User: The target is the DUF4258 domain-containing protein from Chitinophaga caeni.

Target sequence: MKIIIMSIVVITCLNSGLYSQSMVQQQRIARKMMDTLGLTREKMKRIYNVNISLQELKYEARRQHTNIDSIQVLFQSIENRRDSLYRIIIADSVLFSTYKRKKVQLVSIE

Starting minibinder: QEEEEEATEEEDDAFDNIMTAAIAARQFAEDIAEEIENGEGGDEEEELLEELEPLLSFTAYLMPLAKALYRRILRRQ

In silico complex, binder last:
């Protein structure tokens, strides 16, 4: 257990690296979505703004210092909100479905 | 003290990333299951079922790690 935890922390820390900056990561996600889905630059900027706003909600959820089940529920709510806002921005049901299929790849690839 | 703050920020970012990936995998698995239940899979139902198992395994792998990391974060208090 502890060895696995340290391995995951190390891998994720390397991805978050020296800058450990959530804004840089959110910009990378928005750019990857634009490139993958063929979105306009304006849609990418709107996605980035959503990403930043939702990241702030995740920081707020962690600061509540509730039990893990409560944090999981809050993060689930935030991701549902992300999908609702992205659906509006993308404005194309086929592209939105493509986003949903690739969501794991977008947040977990390193 | 500066090193401590950097390590806690990295642990917080790791937790956020792992939890988000687990949620995304579960959401995709739920979408596949809903597609199958509604009959939208059609002739592709077997392929959809094959995609479902890796997603559930990935979620099951990540969620305990997120929980363990969160307990470490709480102990900093």
């Amino acid at each position: 257990m502890k060895i696995i935890i340290m391995s995951i922390v190390v891998i994720t820390c390397l991805n978050s690296g020296l800058y450990s900056q959530s804004m840089v990561q959110q910009q990378r996600i928005a750019r990857k979505m634009m490139d993958t889905l063929g979105l306009t630059r304006e849609k990418m900027k709107r996605i980035y703004n959503v990403n930043i706003s939702l990241q702030e909600l995740k920081y707020e959820a962690r600061r509540q210092h509730t039990n893990i089940d409560s944090i999981q529920v809050l993060f689930q709510s935030i991701e549902n909100r992300r999908d609702s806002l992205y659906r509006i921005i993308i404005a194309d049901s086929v592209l939105f479905s493509t986003y949903k299929r690739k969501k794991v790849q977008l947040v977990s690839i390193e | 003290q500066e090193e401590e703050e950097e390590a806690t920020e990295e642990e917080d970012d790791a937790f956020d990333n792992i939890m988000t990936a687990a949620i995304a995998a579960r959401q995709f698995a739920e979408d596949i299951a809903e597609e199958i239940e509604n009959g939208e899979g059609g002739d592709e139902e077997e392929e959809l079922l094959e995609e479902l198992e890796p997603l559930l395994s990935f979620t099951a792998y990540l969620m305990p790690l997120a929980k363990a990391l969160y307990r470490r974060i709480l102990r900093r208090q």

All structures and binding changes here are computed predictions, not measurements. What does the binder swap R26M do?

Advisor: R26, on the binder's first helix, only grazes target Q72. With methionine there, predicted affinity is much lower, and no reliable bound structure emerges. That faint contact doesn't explain so large a loss.

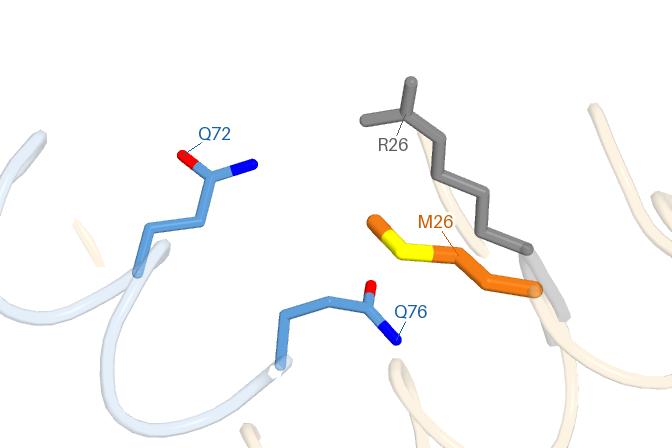
R26M overlaid on the earlier pose near target Q72 and Q76, with the old side chain gray, the new one orange and target residues blue. Dashes in these pictures mark polar contacts in a single prediction; the discussion ignores those that don't recur across predictions.

User: What about F15G with I18W?

Advisor: On the first helix, F15 rests against target R62, I68, I71 and F75, while I18 has no lasting contact. Computed binding goes down sharply, leaving the binder's placement uncertain. Glycine probably empties a hydrophobic patch and loosens the helix, though the bulky tryptophan may also contribute.

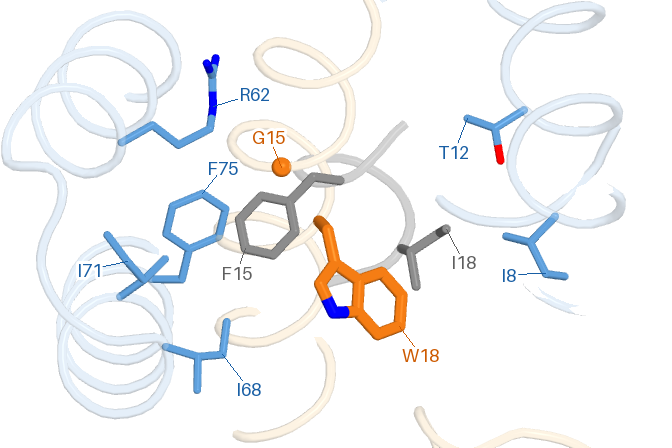
F15G and I18W on the earlier pose, with target I8, T12, R62, I68, I71 and F75.

User: And D16T with A68S?

Advisor: Binder D16 forms a salt bridge with target R62, hydrogen-bonds to Q55 and touches F75. A68, on the binder's second helix, has no steady partner. Predicted affinity is lower, with no dependable pose. Threonine cannot supply the charge that pairs with R62, a plausible cause, although neither swap is tested alone.

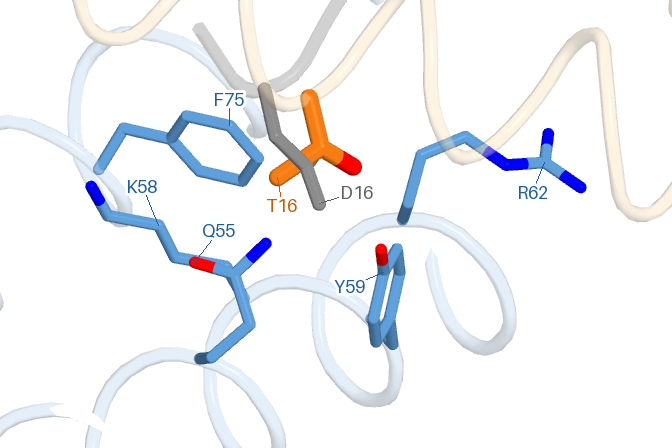
D16T beside target Q55, K58, R62 and F75.

User: How does D16R with A24M fare?

Advisor: This changes the same aspartate, plus a first-helix alanine touching target K103. Computed binding falls a long way, and the complex is unresolved. Arginine may be repelled by target R62, and methionine may crowd K103.

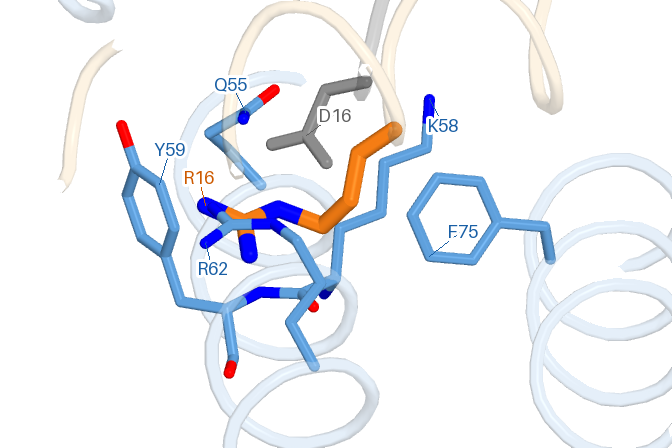
D16R on the earlier pose, facing target Q55, K58 and R62.

User: What happens with E9D and I18S?

Advisor: Binder E9 brushes target S20, and binder I18 holds no steady contact. Even so, predicted affinity is far lower, without a credible pose. The contacts don't account for it; perhaps both replacements weaken the first helix.

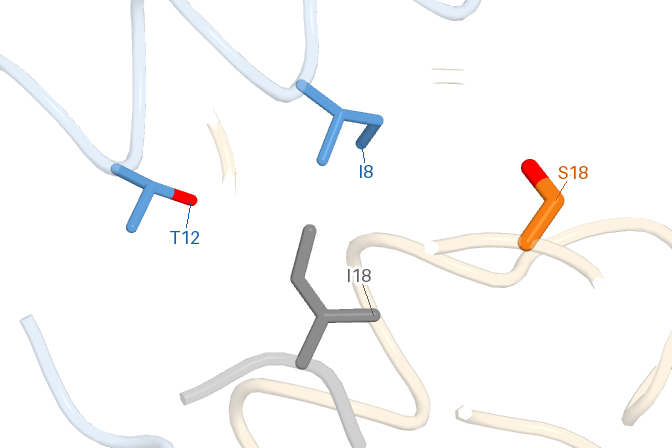
I18S on the earlier pose, near target I8 and T12.

User: What does Y70T do alone?

Advisor: Y70, on the second helix, hydrogen-bonds to the backbone of target T66 and lies against T66, N67, I68 and I71. Computed binding goes down steeply, and no clear interface remains. Threonine is probably too short to cover this junction of loop and helix.

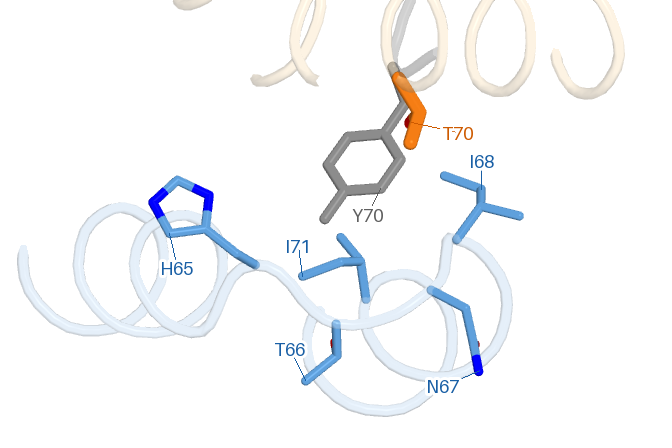
Y70T on the earlier pose, by target T66, N67, I68 and I71.

User: And M19E?

Advisor: M19 reaches from the first helix to target I68, Q72 and F75. This variant's predicted affinity is much lower, and its position is unsettled. Burying a negative charge against that largely nonpolar surface is likely costly.

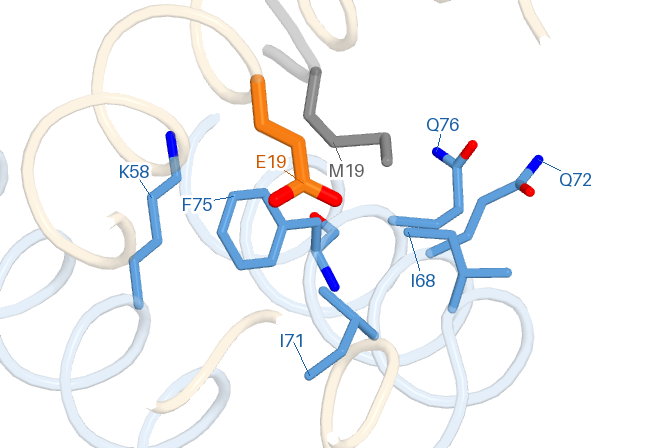
M19E on the earlier pose, among target I68, Q72 and F75.

User: Suppose D16R is paired with Y70F.

Advisor: Binder D16 pairs with target R62, and the hydroxyl of binder Y70 can bond to target T66. Computed binding drops heavily, with no trustworthy structure. Phenylalanine keeps the ring without the hydroxyl, but D16R has already appeared in a large loss, so this says little about Y70F.

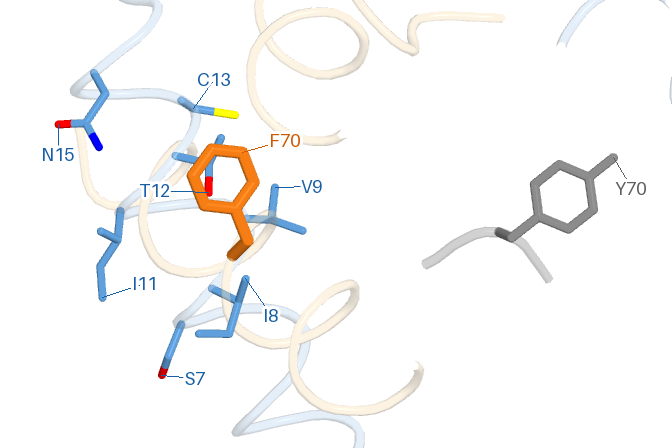
Y70F on the earlier pose, with target I8, V9, I11 and T12.

User: What about A14N with Y70Q?

Advisor: Binder A14 has no regular contact, while Y70 covers the target surface around T66 and I68. Predicted affinity is far lower, and the docking is uncertain. Losing the ring would fit the Y70T result, though asparagine could also disturb the first helix. The starting sequence remains the working design.

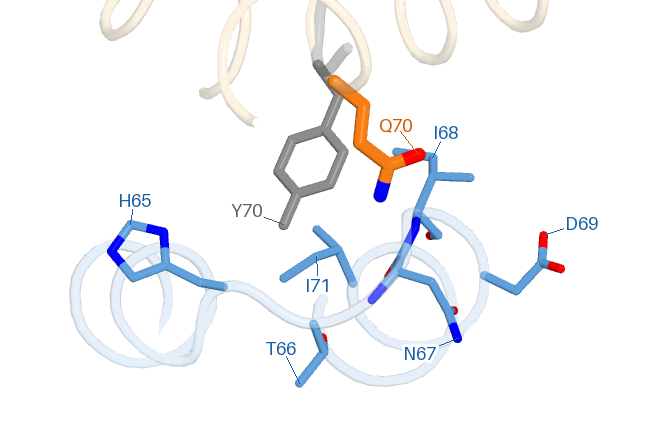
Y70Q on the earlier pose, near target H65, T66, I68 and I71.

User: How about D13M with M19L?

Advisor: On the first helix, D13 has no steady partner, and M19 touches target I68, Q72 and F75. Computed binding goes up greatly, and this becomes the working design. M13 now lies against target Q21, S22 and Q25, while L19 keeps Q72 and F75. Binder E9 gains a hydrogen bond to the backbone of target Q21, and binder Q27 loses one to target N80. Methionine plausibly widens the interface while leucine preserves its greasy center, but their shares cannot be separated.

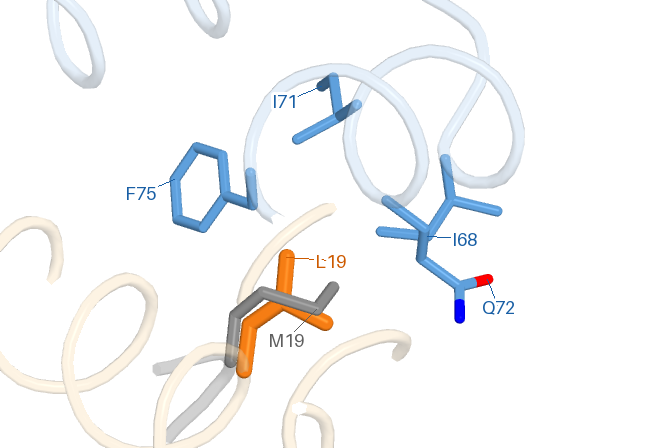
M19L beside target I68, I71, Q72 and F75.

User: From there, what do F15Y and D16E do?

Advisor: Binder F15 sits among target R62, I68, I71 and F75, and binder D16 bonds to Q55 and R62. Predicted affinity is much lower, with no convincing pose. Both swaps are conservative, which suggests that at least one site has little room for an added hydroxyl or a longer acid.

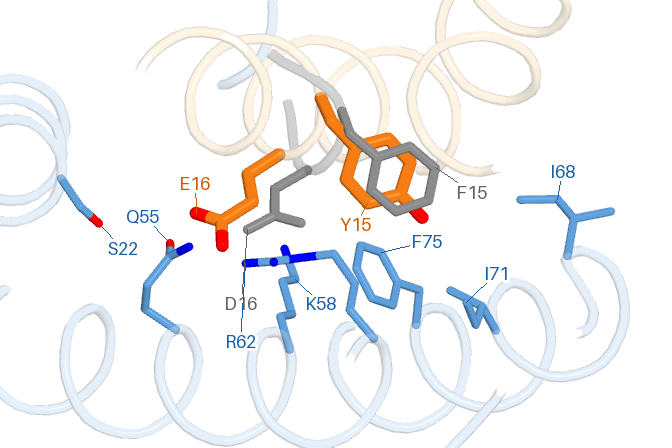
F15Y and D16E on the earlier pose, with target Q55, R62, I71 and F75.

User: And Y70H?

Advisor: In the working design, Y70 hydrogen-bonds to the backbone of target H65 and touches T66, I68 and I71. Predicted affinity is higher, so the swap is kept. H70 retains that packing without the hydrogen bond. Binder I23 picks up target Q72, while binder K67 eases off target I68. Given the losses with threonine and glutamine, a flat ring may matter more than the hydroxyl, and a smaller one may fit better.

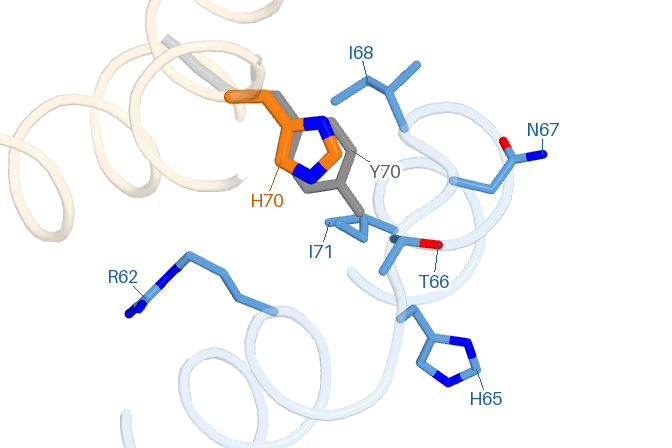
Y70H among target H65, T66, I68 and I71.

User: What comes of D31W with K67I?

Advisor: Binder D31 and K67 only skim target K100 and I68, respectively. Computed binding goes down, so neither is kept. W31 leans on target R101, and I67 still hardly reaches I68. Binder I23 trades target Q72 for E79, and binder Q27 gains hydrogen bonds to target N80 and K103. These gains don't explain the decline; removing an acid near positive K100 and R101 might.

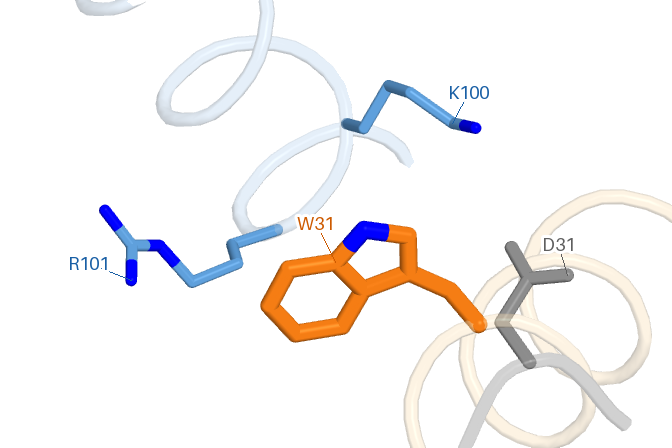
D31W next to target K100 and R101.

User: What about E9I with D16W?

Advisor: Binder E9 now touches target L18 and Q21, while D16 keeps its links to target Q55, R62 and F75. Predicted affinity is far lower, and the binder has no settled placement. Tryptophan probably suits that charged site poorly, though E9I may share the blame.

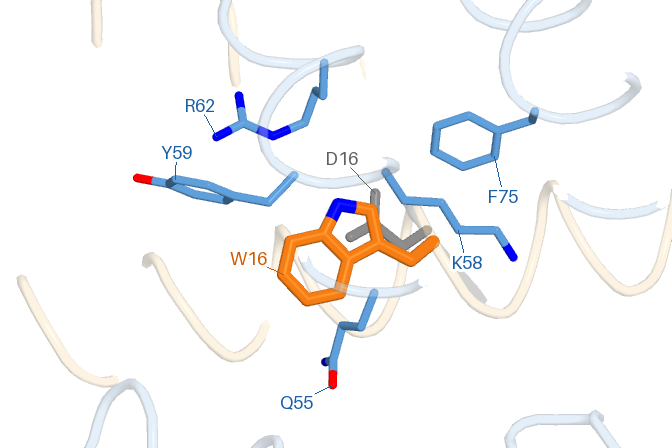
D16W amid target Q55, K58, R62 and F75.

User: And L19Q with D31E?

Advisor: Binder L19 rests on target Q72 and F75, and binder D31 just reaches target K100. A large drop in computed binding follows, with no reliable complex. D31E keeps its charge, so a polar group against F75 is the likelier cause, echoing M19E.

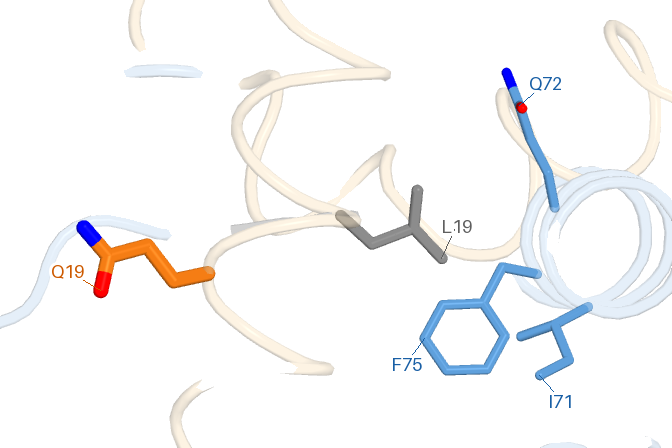
L19Q on the earlier pose, by target I71, Q72 and F75.

User: How do A21V and F28R fare?

Advisor: Along the first helix, A21 grazes target V107 and F28 lies against target R101. Computed binding goes up, and both swaps join the working design. V21 nestles against target V107 and S108, while R28 still meets R101. Binder N17 trades its hydrogen bond to target Q25 for one to the V107 backbone and also touches I109; binder I23 shifts from target Q72 to E79. Valine may fill a small gap, but its effect isn't isolated.

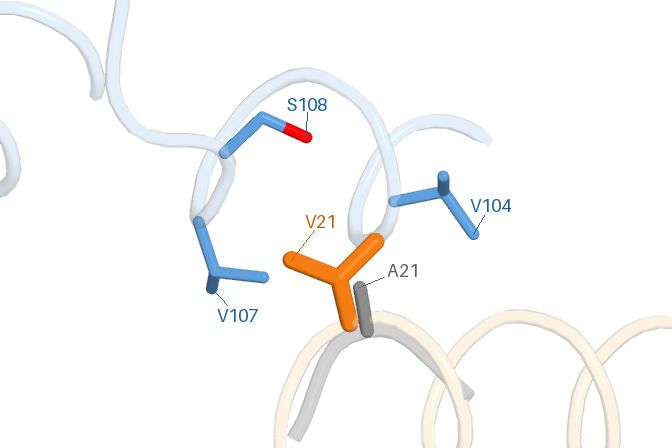
A21V alongside target V104, V107 and S108.

User: What do E11L and L49E do?

Advisor: Neither E11, on the first helix, nor L49, on the second, steadily touches the target. Predicted affinity is essentially unchanged, and the working design stays. The new residues also lack partners, which probably explains the indifference, although binder E9 gains a hydrogen bond to the backbone of target S22 and binder D16 adds packing against target R62.

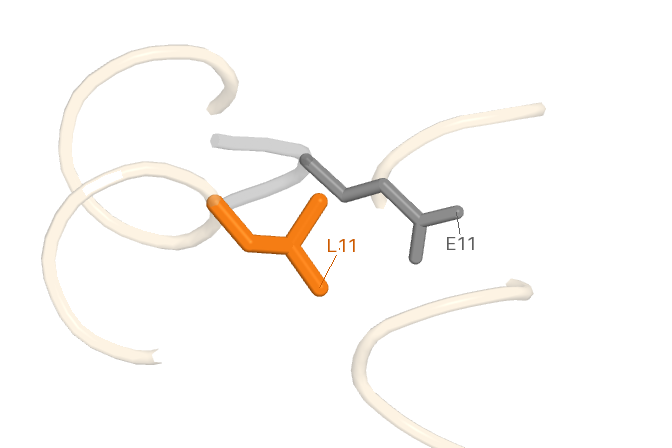
E11L, with no target residue close enough to draw.

User: Which design is best overall, and what does this target want?

Advisor: The best carries D13M, M19L, A21V, F28R and Y70H, with a confidently modelled interface and far higher predicted affinity than the start.

Final sequence: QEEEEEATEEEDMAFDNILTVAIAARQRAEDIAEEIENGEGGDEEEELLEELEPLLSFTAYLMPLAKALHRRILRRQ

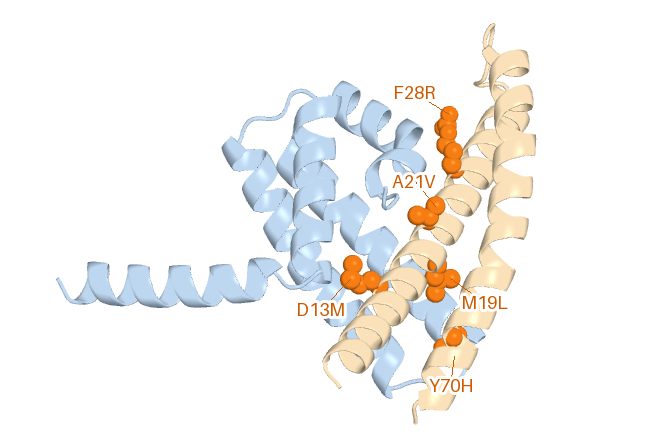
The final complex, with the target pale blue, the binder pale orange and changed side chains as orange spheres.

The predictions favor a hydrophobic stripe of binder F15, L19 and I23 over target F75, flanked by the acids D12 and D16 pairing with target R62. They also favor a ring at binder position 70, histidine doing best, against target T66, I68 and I71. Nonpolar side chains at 13 and 21 appear to extend the interface toward target Q21 and V107, though each arrives with another swap.

They argue against charged or polar residues at binder position 19, ringless ones at 70 and methionine at 26. Every variant altering binder F15, D16 or I18 also loses computed binding, always as a paired swap, so those are safest kept as phenylalanine, aspartate and isoleucine.